The target is methylated-DNA--protein-cysteine methyltransferase from Bacillaceae.

Target sequence: MKFVKLDSPIGPLSIVRSEKGICSVNFYHMIESTELTLDEQDALLQKAAVQLSQYFNRERHVFDLTLDIKGTLFQENVWRALCSIPFGKTVSYQEIAVMCGNHKAVRAVGQANKRNPVPIIIPCHRVIGKNKSMTGYSGKEIDKKMRLLQLEGAL

Starting binder sequence: MLSSEELKAKIAELMRQNKEDYLDASEALANAKSILQKKGSGVFEFTDSNGQTLTWSVSKDSKEELDELERLIDEIDDYYDELENQ

A model of the two together, with the target as the first chain:
């Protein structure tokens, strides 16, 4: 797999691609390994880096990137529902569960949301607890979620 | 594969032992329901943090099996809601 590094207002990022598309976004700078090569000249990775930079400059609200993400059928349903949340808007975990055809699966939605392999591009940060709760995110993840929502004008 | 009674007993055990296993079991049940809705039959399969695998077959054409899956999802959510309110 190939990757590129990006600096952002929320800290270091790495963008990873497979042969089929973008497969992860990480909140740290990765290093090369046997199976992971830094490639700053890769066309798709540069397209992703440009689009993320445009997003952080508030010039882009919708991503146009080929993704190669894999999950259970339920996870894929959740991630697809997340993509319908507009920039600057938020929804509850319960609303996502309804969109997935299982209004009782609120905690399962939380787990699937947490397991999003491409945060920001798939906007898992736009899901909040019903009482404006940030529970379900770690302390560092809560900070990044809040900063993304503030950037979008959704707080 | 576990019977519905064996699955209930194991889920109750997971609720006492490990919050992450409870949350992962909840996601596995939701996935089984998604497969059932799409394909007319499905299998709940989940391996807990102790390496123990829970397996349960469900069919959309069997009202009793569908009702049991929905009841188990409700029990997990209700139990968690009760813990948060204590």

All structures here were computed rather than measured, and every statement about binding is likewise a prediction drawn from a modelled interface.

## Mutant 1: E20M

The substitution E20M, in the binder's second helix, made predicted binding weaker. E20 had only grazed the target's Q111, and methionine found no lasting partner. New contacts appeared elsewhere, including a hydrogen bond from binder N31 to target T72, while binder S34 lost touch with target F74. These shifts did not clearly explain the result, though an uncharged side chain may have been less suited to the nearby polar surface. The starting design remained the parent sequence.

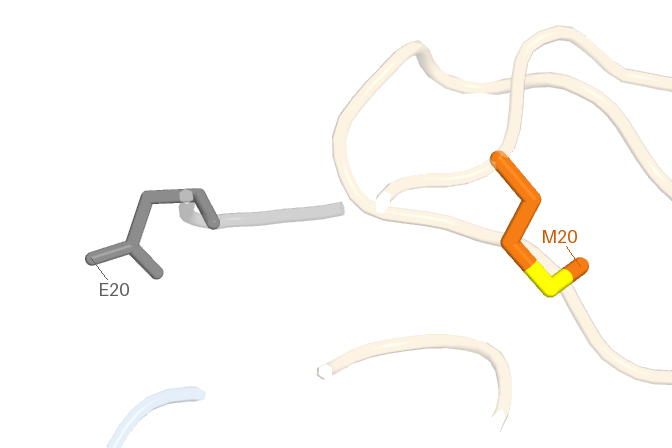
E20M, with the old binder laid onto the new pose, the old side chain gray and the new one orange; target residues, blue in close-ups, are too distant to be drawn here. These views use one predicted model apiece and draw its polar contacts as dashes; the text follows the consensus of the predictions, so the two can differ.

## Mutant 2: I35E

With I35E, the modelled interaction got stronger. Isoleucine at this second-helix position had rested against the target's L73, and glutamate did the same, while binder S34 lost its contact with target F74. No new polar bond accounted for the gain. Glutamate can lay its methylene groups against a leucine while keeping its charge in water, which may have suited the edge of a hydrophobic patch. This mutant became the parent sequence.

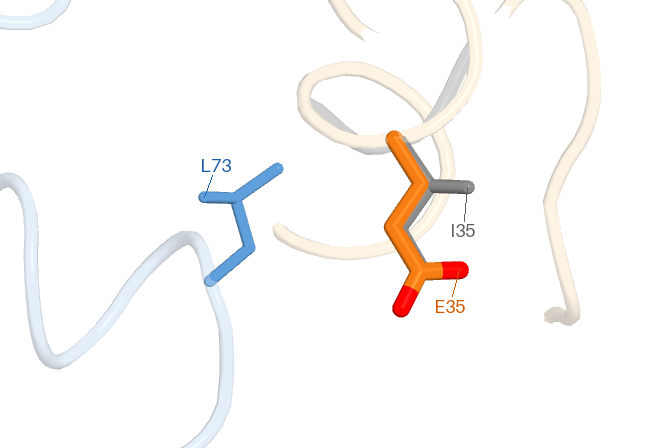
The I35E substitution beside target L73.

## Mutant 3: W56Y

W56Y left predicted binding essentially unchanged. The position lay in the binder's second strand, where neither tryptophan nor tyrosine kept up any contact with the target. Exchanging aromatic residues away from the interface apparently mattered little, and W56 was retained.

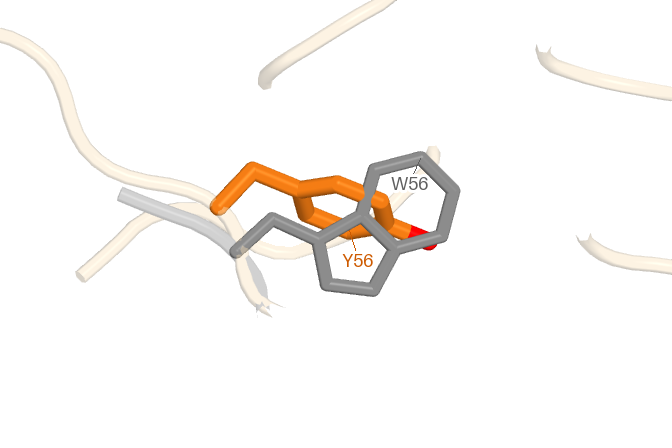
The W56Y substitution, with no target residue near enough to draw.

## Mutant 4: L23F

The L23F mutant was a poorer predicted binder than the parent sequence. In the second helix, leucine had nestled against the target's R107 and Q111, whose side chains offer nonpolar stretches beneath their polar tips. Phenylalanine touched the same residues, and binder S34 regained target F74, so lost contacts were not the explanation. The larger, flat ring may simply have fitted less well. L23 stayed.

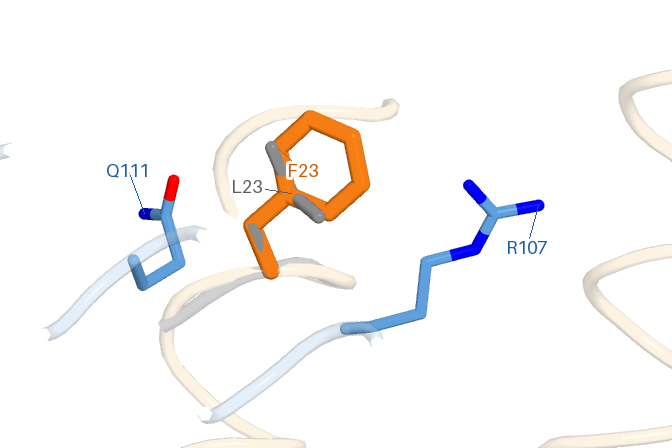
The L23F substitution with target R107 and Q111.

## Mutant 5: Y22M

Y22M was computed to be favorable. The tyrosine, also in the second helix, had leaned on the target's R107 and formed a hydrogen bond with it, whereas methionine made no persistent target contact. The salt bridge from binder D74 to target K104 disappeared as well.

The gains came farther along the helix: binder K33 met target N102, binder S34 met target F74, and binder Q37 formed a hydrogen bond to the backbone of target G101. Removing the ring may have let the helix settle differently, showing that a hydrogen bond is not always worth preserving. Y22M joined I35E in the parent sequence.

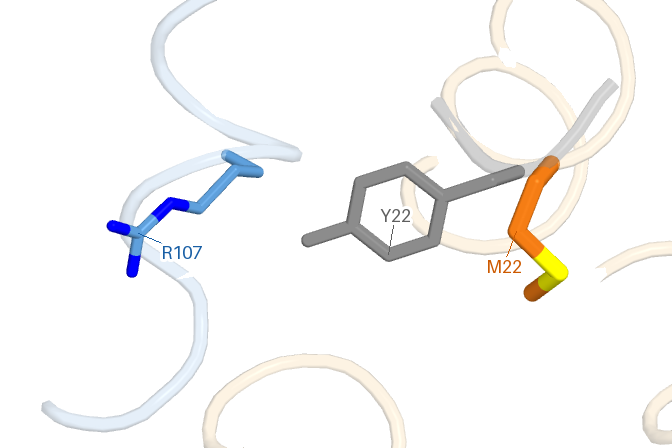
The Y22M substitution with target R107.

## Mutant 6: D77W

Predicted binding was weaker after D77W, a substitution in the binder's third helix. Aspartate had lain against the target's K104 and formed salt bridges with K104 and R107. Tryptophan lay against R107 but could not pair with either positive charge. The contacts that binder K33, S34 and Q37 had just gained were also lost. This basic patch seemed to prefer a carboxylate to a large aromatic surface, and D77 was kept.

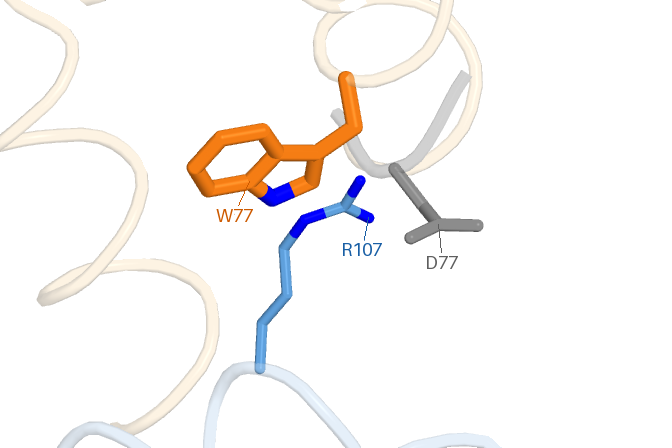
The D77W substitution with target R107, the old binder laid onto the new pose.

## Mutant 7: E27V

E27V was computed to be strongly unfavorable, and the mutant could not be placed on the target with confidence. In the parent sequence, E27 reached from the second helix to the target's F74, Q75, A108, Q111 and A112, forming a hydrogen bond with Q75 and a salt bridge with R115. Valine is short, branched and uncharged, so it probably could not supply either the reach or the polar bonds. Its own contacts remained uncertain, and the substitution was discarded.

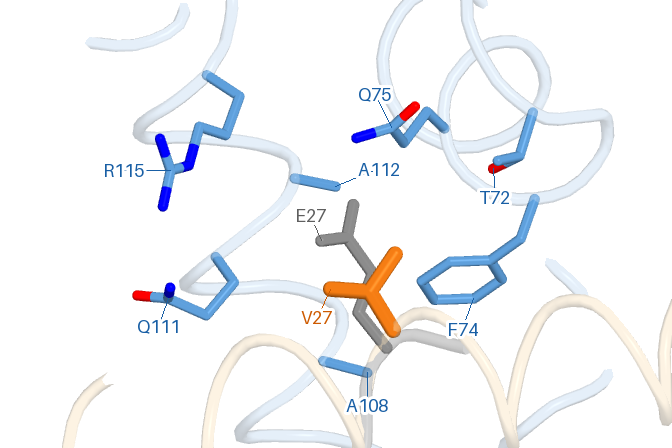
The E27V substitution with target T72, F74, Q75, A108, Q111, A112 and R115.

## Mutant 8: K33Y

The K33Y mutant was expected to be a stronger binder. Lysine in the second helix had rested on the target's N102, which tyrosine only brushed. In the third helix, binder E70 came against target K104, binder D74 formed a salt bridge with target R107, and binder D77 moved against that same arginine. Meanwhile, binder S34, Q37 and I73 lost their respective contacts with target F74, G101 and K104.

The benefit therefore seemed indirect. Removing a positive charge near a basic surface may have helped the acidic third helix engage. K33Y was carried forward with I35E and Y22M.

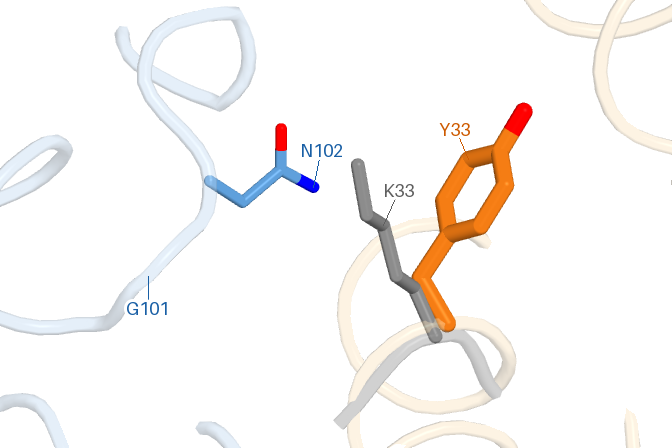
The K33Y substitution with target G101 and N102.

## Mutant 9: Q37L

Q37L weakened the modelled interaction. Both side chains at this second-helix position made only glancing contact with the target's G101, but leucine lacked the amide that had bonded to its backbone in earlier models. Binder Y33, S34 and I73 gained contacts, while binder E20 lost a hydrogen bond to target Q111, binder E70 left target K104, and binder D74 lost its salt bridge with target R107. The added packing apparently did not repay the polar losses, so Q37 remained.

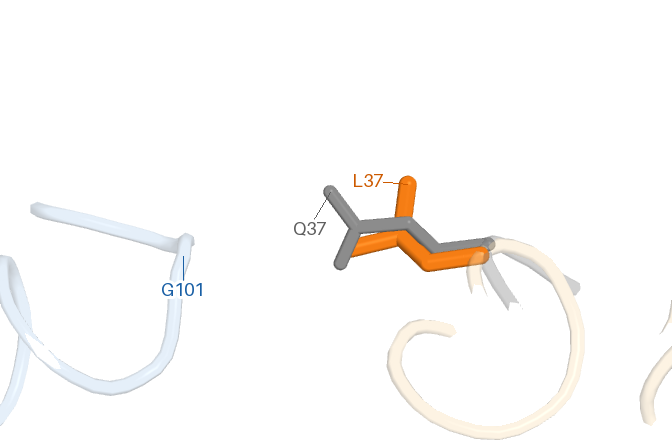
The Q37L substitution beside target G101.

## Mutant 10: E27D

With E27D, predicted binding was much weaker. Aspartate kept the negative charge but was shorter by a methylene group, and of glutamate's partners it touched only the target's Q111. The hydrogen bond to target Q75 and the salt bridge to target R115 were gone, and binder E20 and D24 also lost their bonds to Q111. Together with E27V, this suggested that the site needed glutamate's length and that charge alone was insufficient. The parent sequence kept E27.

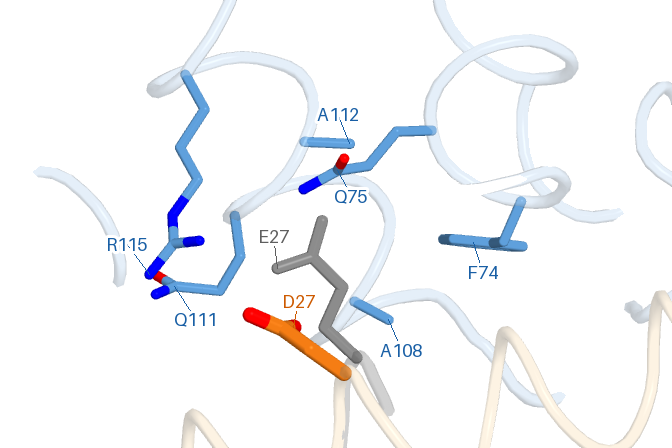
The E27D substitution with target F74, Q75, A108, Q111, A112 and R115.

## Mutant 11: E20W

E20W produced a far poorer predicted binder. In this parent sequence, E20 formed a hydrogen bond with the target's Q111 and a salt bridge with its K114, and tryptophan replaced them with no stable contact. Binder E27 also slipped away from target A108 and A112, and binder D74 switched its salt bridge from target R107 to K104. As with methionine, a hydrophobic side chain seemed poorly matched to this polar, positively charged spot. E20 was retained.

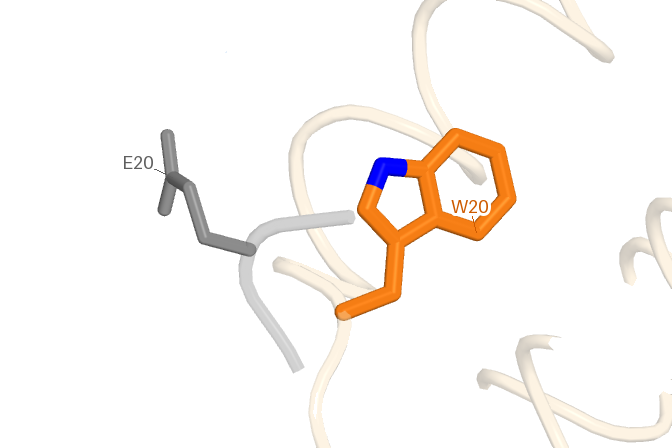
The E20W substitution, with the old binder laid onto the new pose and no target residue near enough to draw.

## Mutant 12: A30S

The substitution A30S was computed to be unfavorable. Alanine in the second helix had sat against the target's F74, and serine stayed there without gaining a hydrogen bond to the target. Among other shifts, binder E35 left target L73 and binder D74 lost its salt bridge with target R107. A hydroxyl beside an aromatic ring may have given up water for little return, and serine also favors helices less than alanine does. A30 stayed.

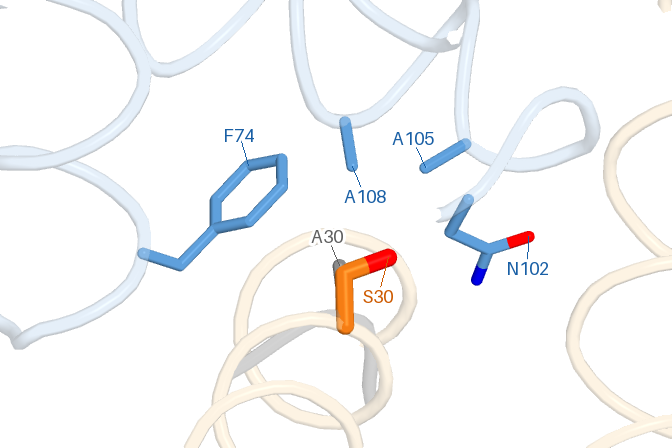
The A30S substitution with target F74, N102, A105 and A108.

## Mutant 13: L23I

The modelled interaction got much weaker with L23I. Isoleucine kept leucine's contact with the target's Q111 but lost the one with R107, and binder E20 lost its bonds to target Q111 and K114. Isoleucine has the same volume as leucine but branches nearer the backbone. Since phenylalanine had also fared worse, the position appeared to depend on leucine's particular shape more than on hydrophobicity alone. The substitution was not kept.

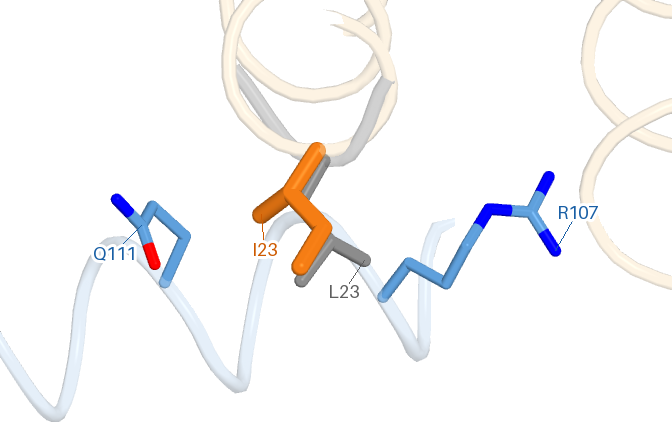
The L23I substitution with target R107 and Q111.

## Mutant 14: I73L

The I73L mutant was expected to be a weaker binder. In the binder's third helix, isoleucine had skimmed the target's R107, whereas leucine skimmed target N102 and K104. Binder Y33, S34 and Q37 gained contacts, but binder D74 lost its salt bridge to R107, binder D77 no longer lay against it, and binder E35 left the target's L73. The loosened hold on R107 may have outweighed the gains. The binder kept I73.

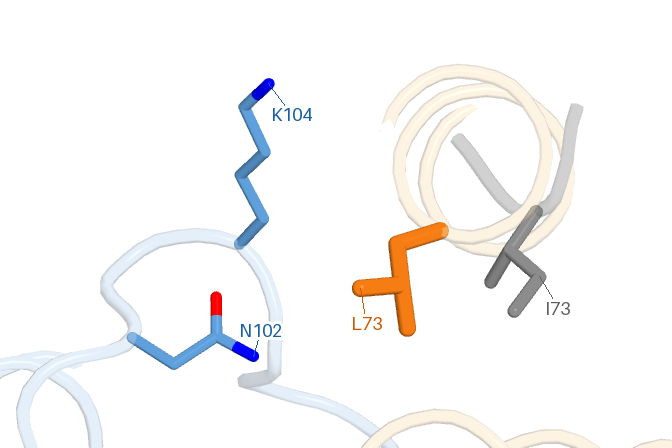
The I73L substitution with target N102 and K104, the old binder laid onto the new pose.

## Mutant 15: S26P

Predicted binding became far weaker with S26P. Serine had lightly touched the target's R107 and A108, and proline pressed against R107. The binder's backbone at L23 and E27 gained hydrogen bonds to target Q111, but binder L23 lost R107 and binder E20 lost Q111 and K114. Proline lacks the backbone NH that sustains a helix, so it probably distorted the second helix right beside E27. S26 was retained.

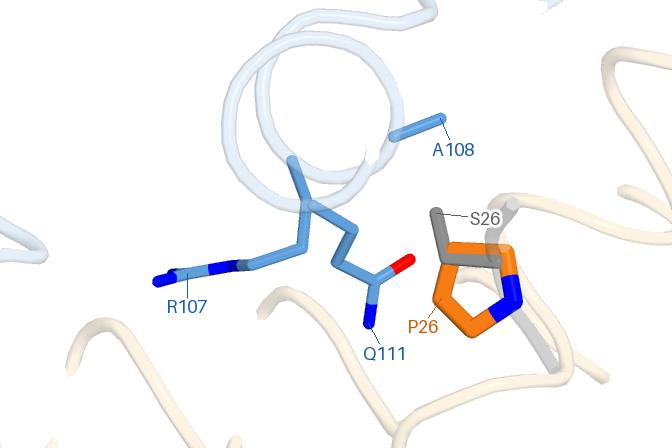
The S26P substitution with target R107, A108 and Q111.

## The resulting design

The best design was mutant 8, which combined Y22M, K33Y and I35E and was a far better predicted binder than the starting design.

Final binder sequence: MLSSEELKAKIAELMRQNKEDMLDASEALANAYSELQKKGSGVFEFTDSNGQTLTWSVSKDSKEELDELERLIDEIDDYYDELENQ

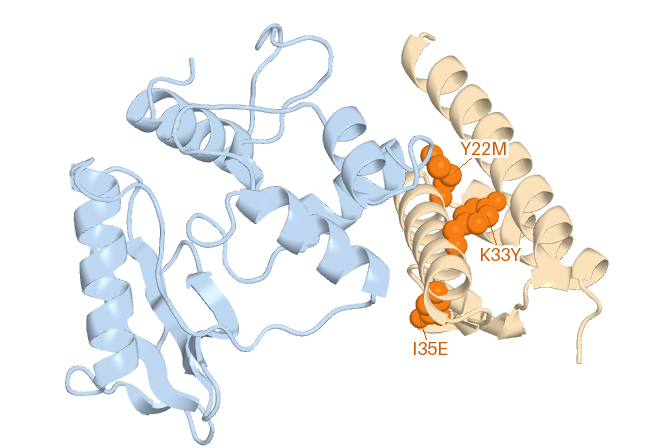
The whole final complex, with the target pale blue, the binder pale orange and side chains that differ from the start as orange spheres.

## What the predictions favored

The predictions favored an unbroken second helix centered on binder E27, long enough to reach target Q75 and R115. Nearby, they favored glutamate at binder position 20 for target Q111 and K114, and leucine at position 23 against target R107 and Q111. Binder D24 also bonded to Q111 and R115, though it was never varied.

At the target's hydrophobic L73 and F74, the preferred binder had a small, nonpolar A30 against the ring and E35 beside the leucine. The untested binder residues N31, S34 and K38 completed this patch, with N31 bonding to the target's backbone. In the binder's third helix, the acidic E70, D74 and D77 faced target K104 and R107. Methionine at binder position 22 and tyrosine at 33 were favored despite little direct contact.

The predictions argued against hydrophobic replacements for binder E20, Q37 or D77, a shorter side chain at 27, serine at 30 and proline at 26. Even exchanging leucine and isoleucine at binder positions 23 or 73 was computed to be unfavorable, so similar chemistry was no substitute for the shape that fitted.